# Reshaping a nanobody against a galectin-like protein

The surface this nanobody covers is a patch of loops and neighbouring strands on a beta-galactoside-binding lectin-like protein from Synchiropus splendidus. It offers an exposed phenylalanine, several glycines and a scattering of charged side chains.

Target sequence: MPELRTNNMPFKVGQTITVTGIPDADAADKISMNFGPNDKDIALHINLQFSTNTVVYNSYEGGVWGQEVFGKGFPFKQGVTFSITITFTFGEFVITLPDDRTVHFPNRLGGTEYTEFFSDGKIRIESLMVKQ

Starting nanobody: QVQLQESGGGLVQAGGSLRLSCTTSGRTFSIIAMSWFRQAPGEEREFVGAINWRRGITYYADSVKGRFTISRDNAKNTFYLQMNSLKTEDTAVYYCAALAYRDEGSPDTYVYWGQGTQVTVSS

Structure prediction before any mutation:
């Protein structure tokens, strides 16, 4: 079950959102932050995998996961607050990780507004801040 | 791979209407979404509205909601922006954009842009 879910804070093309969170002390591999158009589809899935120190990016549409994109670096620690910044453009999401590296993930679902956010697993979301 | 040609720009008085067209060609089967953007001098390119090609859902920037309407004519491979109740702040170069898969079978995407068409709204 998701730890946090909201459906009334739209994330629109041209905006930047900052997500601040803290993984639990015993966080493992099923930790995710998700943006999508509804309660079934995910435009941007960000999965933190502590067992392999890997960030995995994907999409979920029509009951099917897309092709995984694997990030380089893992600037996250259990019990340590992090911030990530996501800029939503027509073509892609540009994700800035806590160590300032950027990851580009395509806007596979083709929406220009995603109203659903949720986190899943052993992570607490502290804030969601949308900037123009 | 995808080519876009805008037309329909021009000079119009405030309160008037104008319809922009964007003709698509090339690998049009790969298009996921079509959008209009605009850029006034000295400003960054601004989202105006879009249509998701698969689902037919339209989206609009708050500044144009209720005044602008997006539609398409699949038989003519043409994407439209109907602009009503025009204001002087709508003056800009309007760009058609297509979000498409980069290659057949590829999950990667690319944004193709038209050359732009000037819309000038006089008081």
């Amino acid at each position: 079950m998701p730890e946090l879910r909201t459906n009334n804070m739209p994330f629109k093309v041209g905006q930047t959102i900052t997500v601040t969170g803290i993984p639990d002390a015993d966080a493992a591999d099923k930790i995710s932050m998700n943006f999508g158009p509804n309660d079934k589809d995910i435009a941007l899935h960000i999965n933190l995998q502590f067992s392999t120190n890997t960030v995995v990016y994907n999409s979920y549409e029509g009951g099917v996961w897309g092709q995984e994109v694997f990030g380089k670096g893992f600037p996250f620690k259990q019990g340590v607050t992090f911030s990530i910044t996501i800029t939503f453009t027509f073509g892609e999401f540009v994700i800035t990780l806590p160590d300032d590296r950027t990851v580009h993930f395509p806007n596979r679902l083709g929406g220009t507004e995603y109203t659903e956010f949720f986190s899943d697993g052993k992570i607490r979301i502290e804030s969601l801040m949308v900037k123009q | 791979q995808v080519q876009l040609q805008e037309s329909g720009g021009g000079l119009v008085q405030a309160g008037g209407s104008l319809r922009l067209s964007c003709t698509t060609s090339g690998r049009t089967f790969s298009i996921i979404a079509m959008s209009w953007f605009r850029q006034a001098p000295g400003e960054e390119r601004e989202f105006v509205g879009a249509i998701n090609w698969r689902r037919g859902i339209t989206y609009y920037a708050d500044s144009v909601k209720g005044r602008f309407t997006i539609s398409r004519d699949n038989a003519k491979n043409t994407f439209y922006l109907q602009m009503n109740s025009l204001k002087t702040e709508d003056t800009a170069v309007y760009y058609c954009a297509a979000l498409a898969y980069r290659d057949e079978g590829s999950p990667d995407t690319y944004v193709y842009w038209g050359q732009g068409t000037q819309v000038t709204v006089s008081s």

Every structure and outcome here comes from prediction, and none from measurement. Residues are numbered sequentially along each chain, not by an antibody scheme. Each trial substitutes residues in the template, the best nanobody so far, and is compared with it.

## Trial 1: Y59L and A98V

The nanobody's Tyr59, in CDR2, rests against target Gly111, Thr112 and Glu113, while Ala98 in CDR3 grazes target Phe90. The variant scores below the template.

The nanobody docks differently, with Leu59 against target Val13, Phe90 and Thr112, and Val98 making no lasting contact. Losing the broad aromatic ring may unsettle the original fit.

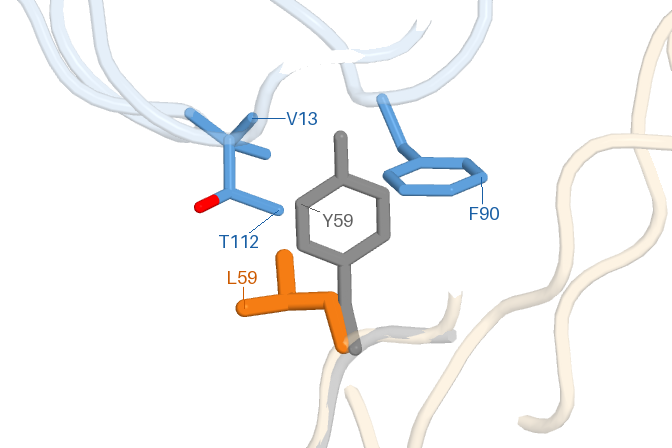
Y59L near target Val13, Phe90 and Thr112, with the old binder laid onto the new pose; the old side chain is gray, the new one orange and target residues blue. Each close-up shows one of several predicted models, with close polar atoms joined by dashes; only those that persist from model to model count as bonds in the text.

## Trial 2: A33V, L99E and Y101E

Ala33 in CDR1 contacts target Phe90 and Gly110. In CDR3, Leu99 lies against target Phe90, Gly91 and Asn107, and Tyr101 brushes target Arg108. Together, the substitutions are predicted to be severely damaging.

No reliable complex emerges. Burying a carboxylate beside a phenyl ring is one plausible cost.

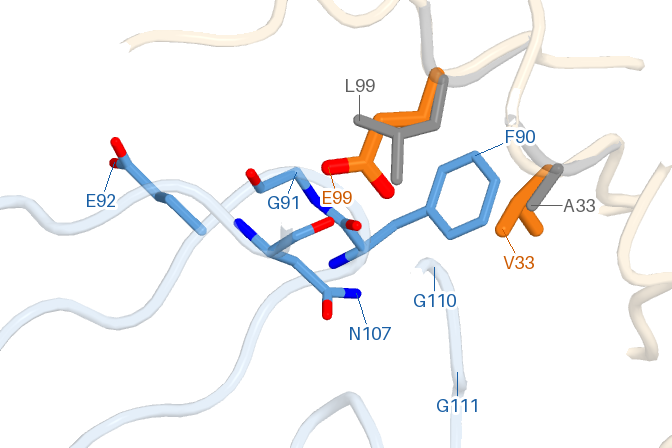
L99E and A33V, laid onto the earlier pose near target Phe90, Asn107 and Gly110.

## Trial 3: I32L and A33L

Both positions are in CDR1: Ile32 skims target Arg108, Leu109 and Gly110, and Ala33 meets target Phe90 and Gly110. By the model, this variant is far less likely to bind.

Its placement is uncertain, perhaps because leucine overfills a space suited to alanine's methyl group.

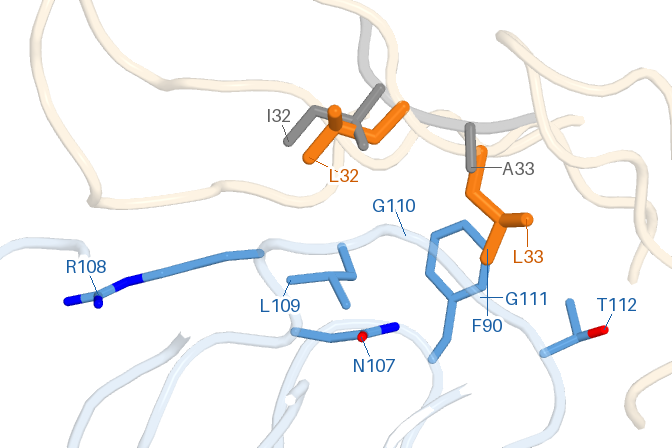
A33L and I32L beside target Phe90 and the stretch from Asn107 to Thr112.

## Trial 4: A33L and W53L

Ala33, against target Phe90 and Gly110, now changes alongside Trp53, a CDR2 residue with no consistent target contact. The pair scores far below the template.

The model finds no convincing arrangement. Sharing A33L with the previous trial points toward crowding, though neither trial isolates it.

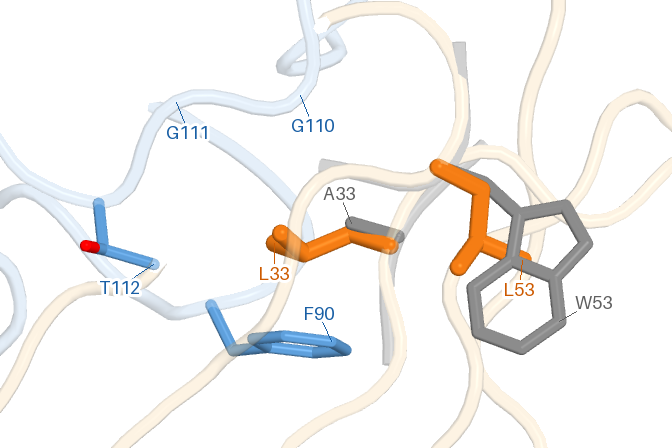
A33L and W53L, with target Phe90, Gly110, Gly111 and Thr112.

## Trial 5: R54M, Y59L and T109L

In CDR2, Arg54 forms a salt bridge with target Glu61, and Tyr59 covers target Gly111 to Glu113. Thr109 in CDR3 hydrogen-bonds to the target's Gly91 backbone and touches its Pro106. The prediction is strongly damaging.

No dependable pose remains. Removing a charge, a ring and a hydrogen bond at once leaves the cause open.

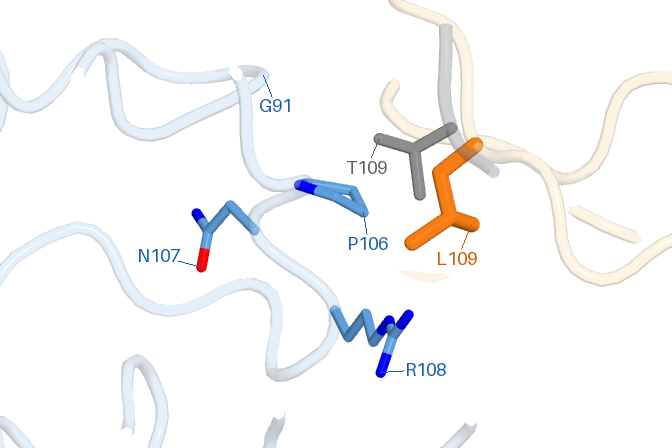
T109L, laid onto the earlier pose near target Gly91, Pro106, Asn107 and Arg108.

## Trial 6: I32L, R55K and T109I

The nanobody's Ile32 lightly touches target Arg108 to Gly110, and its Thr109 meets target Gly91 and Pro106. Arg55 in CDR2 forms salt bridges with target Asp41 and Glu61. Modelled binding becomes much less likely.

The nanobody cannot be placed with confidence. Lysine keeps the charge but may span two carboxylates less readily than arginine does.

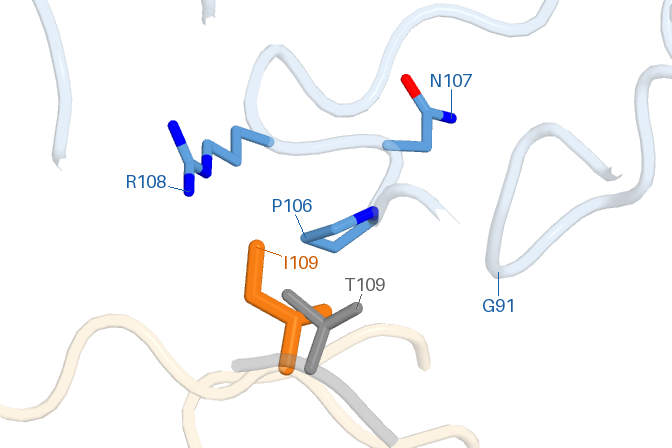
T109I beside target Gly91, Pro106, Asn107 and Arg108.

## Trial 7: A50Y and L99Y

Ala50 in CDR2 just reaches target Thr112, while the nanobody's Leu99 sits against target Phe90, Gly91 and Asn107. With two tyrosines, the design falls far below the template.

No trustworthy complex results, possibly because these positions lack room for large rings.

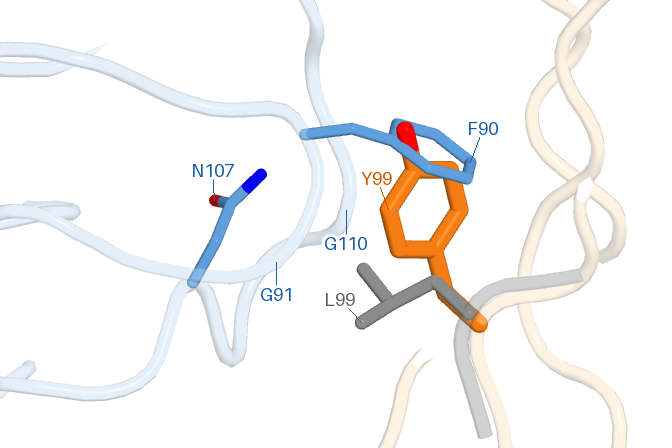
L99Y, laid onto the earlier pose near target Phe90, Gly91, Asn107 and Gly110.

## Trial 8: R55E and Y59F

Within CDR2, Arg55 pairs with target Asp41 and Glu61, and Tyr59 lies along target Gly111 to Glu113. These substitutions are predicted to be highly damaging.

The docking is unresolved. Y59F removes only a hydroxyl, so repulsion between the new glutamate and the target's acids seems the likelier cause.

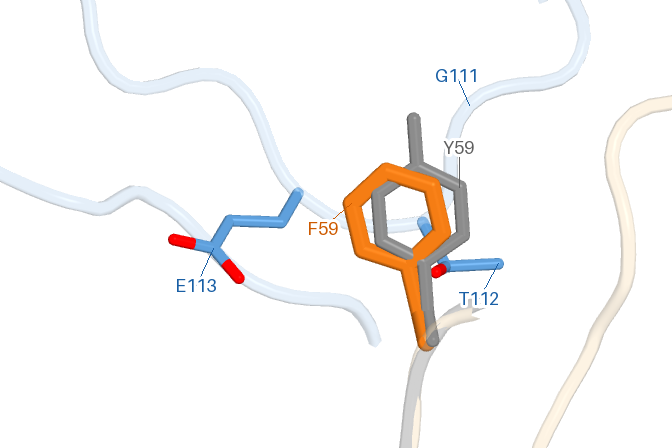
Y59F beside target Gly111, Thr112 and Glu113.

## Trial 9: N52V and T109V

Asn52 in CDR2 hydrogen-bonds to the backbone of target Leu109. The nanobody's Thr109 does the same with target Gly91 and also contacts target Pro106. The variant scores above the template and replaces it, carrying both valines forward.

Val52 only grazes target Leu109 to Gly111, and Val109 stays against target Pro106. Both hydrogen bonds vanish, so the contacts do not explain the gain. Valine, shaped much like threonine, may cost less to bury at position 109.

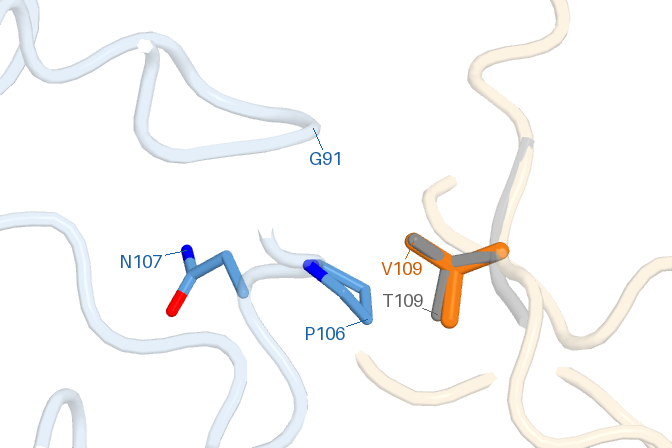
T109V beside target Gly91, Pro106 and Asn107.

## Trial 10: M34T, S35Y and Y59R

In CDR1, Met34 brushes target Phe90 and Ser35 sits against it. The nanobody's Tyr59 contacts target Gly111 and Glu113. The model rates this combination far less likely to bind.

It yields no clear pose. Tyrosine in place of a small serine could crowd the target's phenyl ring, although the other substitutions may contribute.

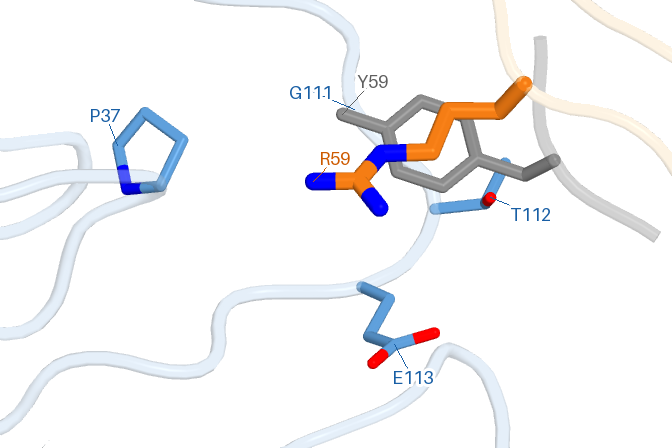
Y59R near target Pro37, Gly111, Thr112 and Glu113.

## Trial 11: I32K and V109T

The nanobody's Ile32 skims target Arg108 to Gly110, and its Val109 rests on target Pro106. The result scores far below the template.

Lys32 gains a salt bridge with target Glu61 and a hydrogen bond to the target's Arg108 backbone, while Thr109 makes only glancing contacts. Elsewhere, the nanobody's Arg55 loses both salt bridges, and its Lys65 approaches the like-charged target Lys12. The new charge pair may cost more than it adds.

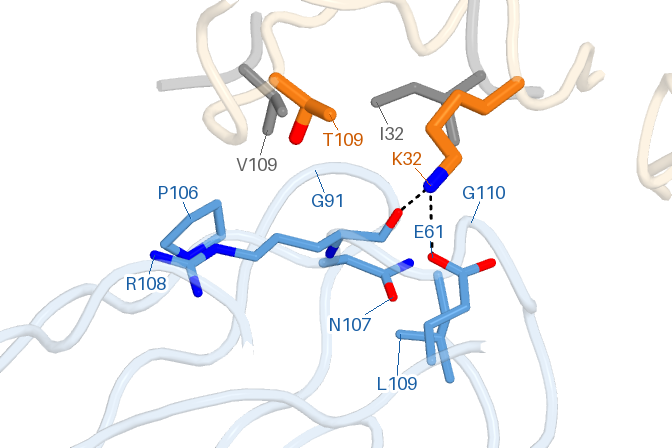
I32K and V109T, with target Glu61, Gly91 and Pro106 to Gly110.

## Trial 12: F29S, V52N and V109T

Phe29 in CDR1 has no stable target contact. The nanobody's Val52 grazes target Leu109 to Gly111, and its Val109 touches target Pro106. This set is predicted to be damaging.

Asn52 and Thr109 recover their original backbone hydrogen bonds. As in trial 9, those bonds apparently do not repay the burial of polar groups, though F29S could also matter.

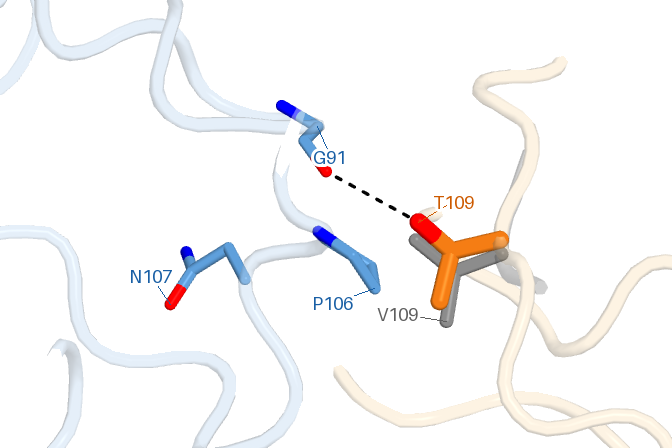
V109T beside target Gly91, Pro106 and Asn107.

## Trial 13: A33N, S35L and R55K

The nanobody's Ala33 and Ser35 both meet target Phe90, with Ala33 also touching target Gly110. Its Arg55 bridges target Asp41 and Glu61. Binding is much less likely, by the model.

No settled placement appears. Added bulk in CDR1 and weaker charge pairing in CDR2 are both possible reasons.

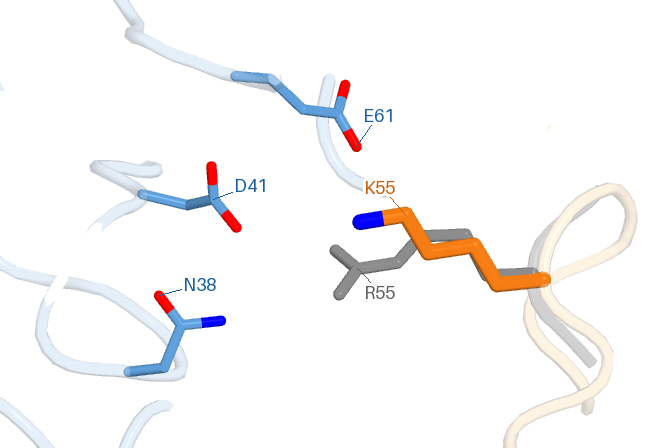
R55K, laid onto the earlier pose near target Asn38, Asp41 and Glu61.

## Trial 14: A33V and P107R

The nanobody's Ala33 adjoins target Phe90 and Gly110, and Pro107 in CDR3 leans on target Gln67. The template scores far above this variant.

The complex is poorly defined. Valine may crowd the interface, and replacing a rigid proline may loosen CDR3.

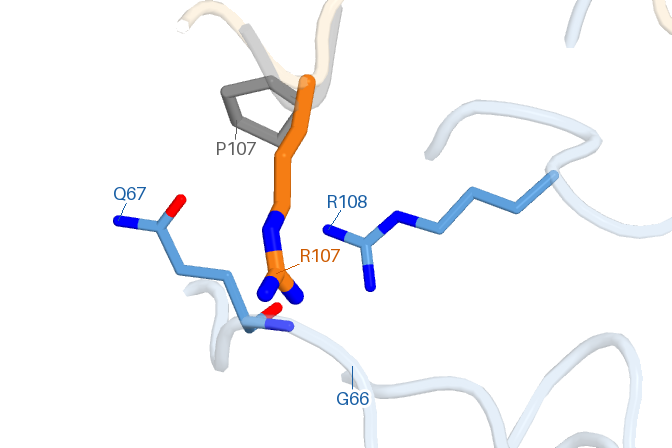
P107R, laid onto the earlier pose near target Gly66, Gln67 and Arg108.

## Trial 15: V52N, A98V and L99I

The nanobody's Val52 lightly touches target Leu109 to Gly111, its Ala98 grazes target Phe90, and its Leu99 contacts target Phe90, Gly91 and Asn107. The combination is predicted to be strongly advantageous, and all three substitutions enter the template.

The pose shifts. Asn52 now hydrogen-bonds to the target's Glu61 and Arg108 backbone and rests against its Leu109. Ile99 keeps leucine's partners, while Val98 has no persistent contact.

Elsewhere in the nanobody, Ile32 settles against target Arg108, Ser35 hydrogen-bonds to the target's Gly110 backbone, and Phe37 reaches target Thr112. Ala33 loses its packing, and Arg55 its bridge to target Asp41. The two beta-branched residues may reseat CDR3 so that asparagine finds better partners, but no single substitution can take the credit.

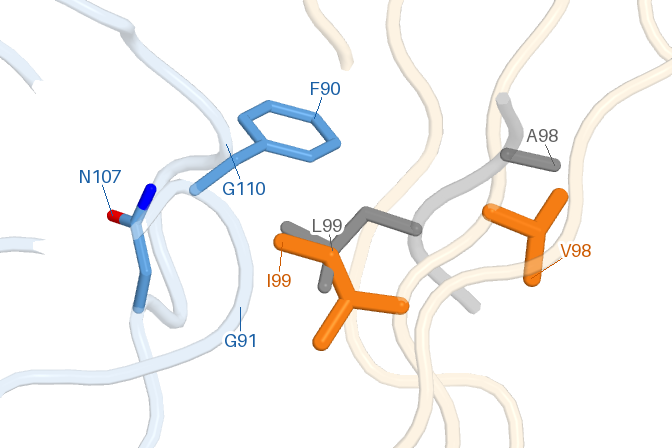
L99I and A98V, with target Phe90, Gly91, Asn107 and Gly110.

## Trial 16: I99E and G105D

In CDR3, Ile99 lies against target Phe90, Gly91 and Asn107, whereas Gly105 has no regular target partner. The variant scores far below the template.

No credible pose is found. As in trial 2, placing a charge against the target's phenyl ring is a likely penalty.

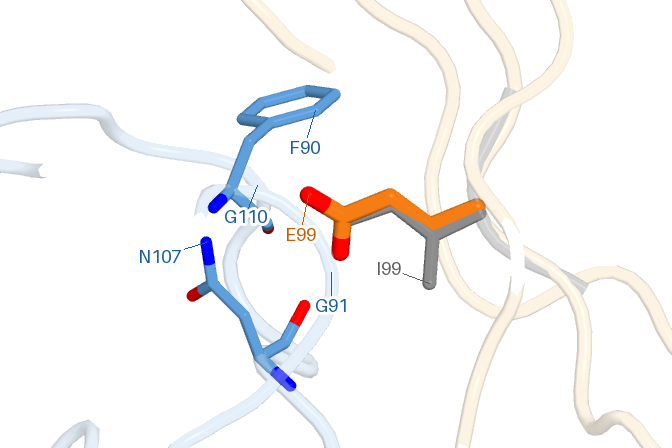
I99E, laid onto the earlier pose near target Phe90, Gly91, Asn107 and Gly110.

## What the target asks of a binder

The best design overall comes from trial 15. It differs from the start by A98V, L99I and T109V, scores far above it, and has a confidently predicted interface.

Final nanobody: QVQLQESGGGLVQAGGSLRLSCTTSGRTFSIIAMSWFRQAPGEEREFVGAINWRRGITYYADSVKGRFTISRDNAKNTFYLQMNSLKTEDTAVYYCAVIAYRDEGSPDVYVYWGQGTQVTVSS

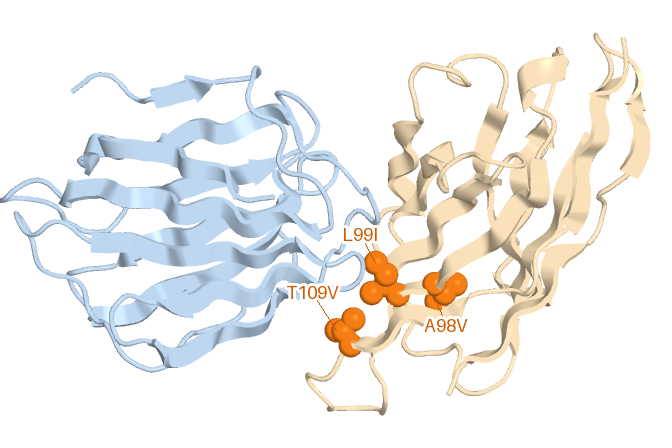
The final complex, with the target pale blue, the nanobody pale orange and the side chains from A98V, L99I and T109V as orange spheres.

The predictions favor a largely nonpolar cradle for target Phe90, formed by the nanobody's Ser35, Phe37, Ala97, Ile99 and Val111, with its Val109 against neighbouring target Gly91. The nanobody's aromatic Phe47 and Tyr59 cover the target loop from Leu109 to Thr112.

Around target Glu61, they favor hydrogen-bond donors and positive charge in CDR2. Asn52 bonds to that glutamate, Arg54 forms a salt bridge with it, and Arg55 engages its backbone.

The predictions discourage larger side chains at nanobody positions 33, 35 and 50, glutamate or tyrosine at 99, and replacement of Arg54, Arg55 or Tyr59, although each was tried only alongside other substitutions. They favor a close overall fit, and an added hydrogen bond or salt bridge does not by itself make binding more likely in the model.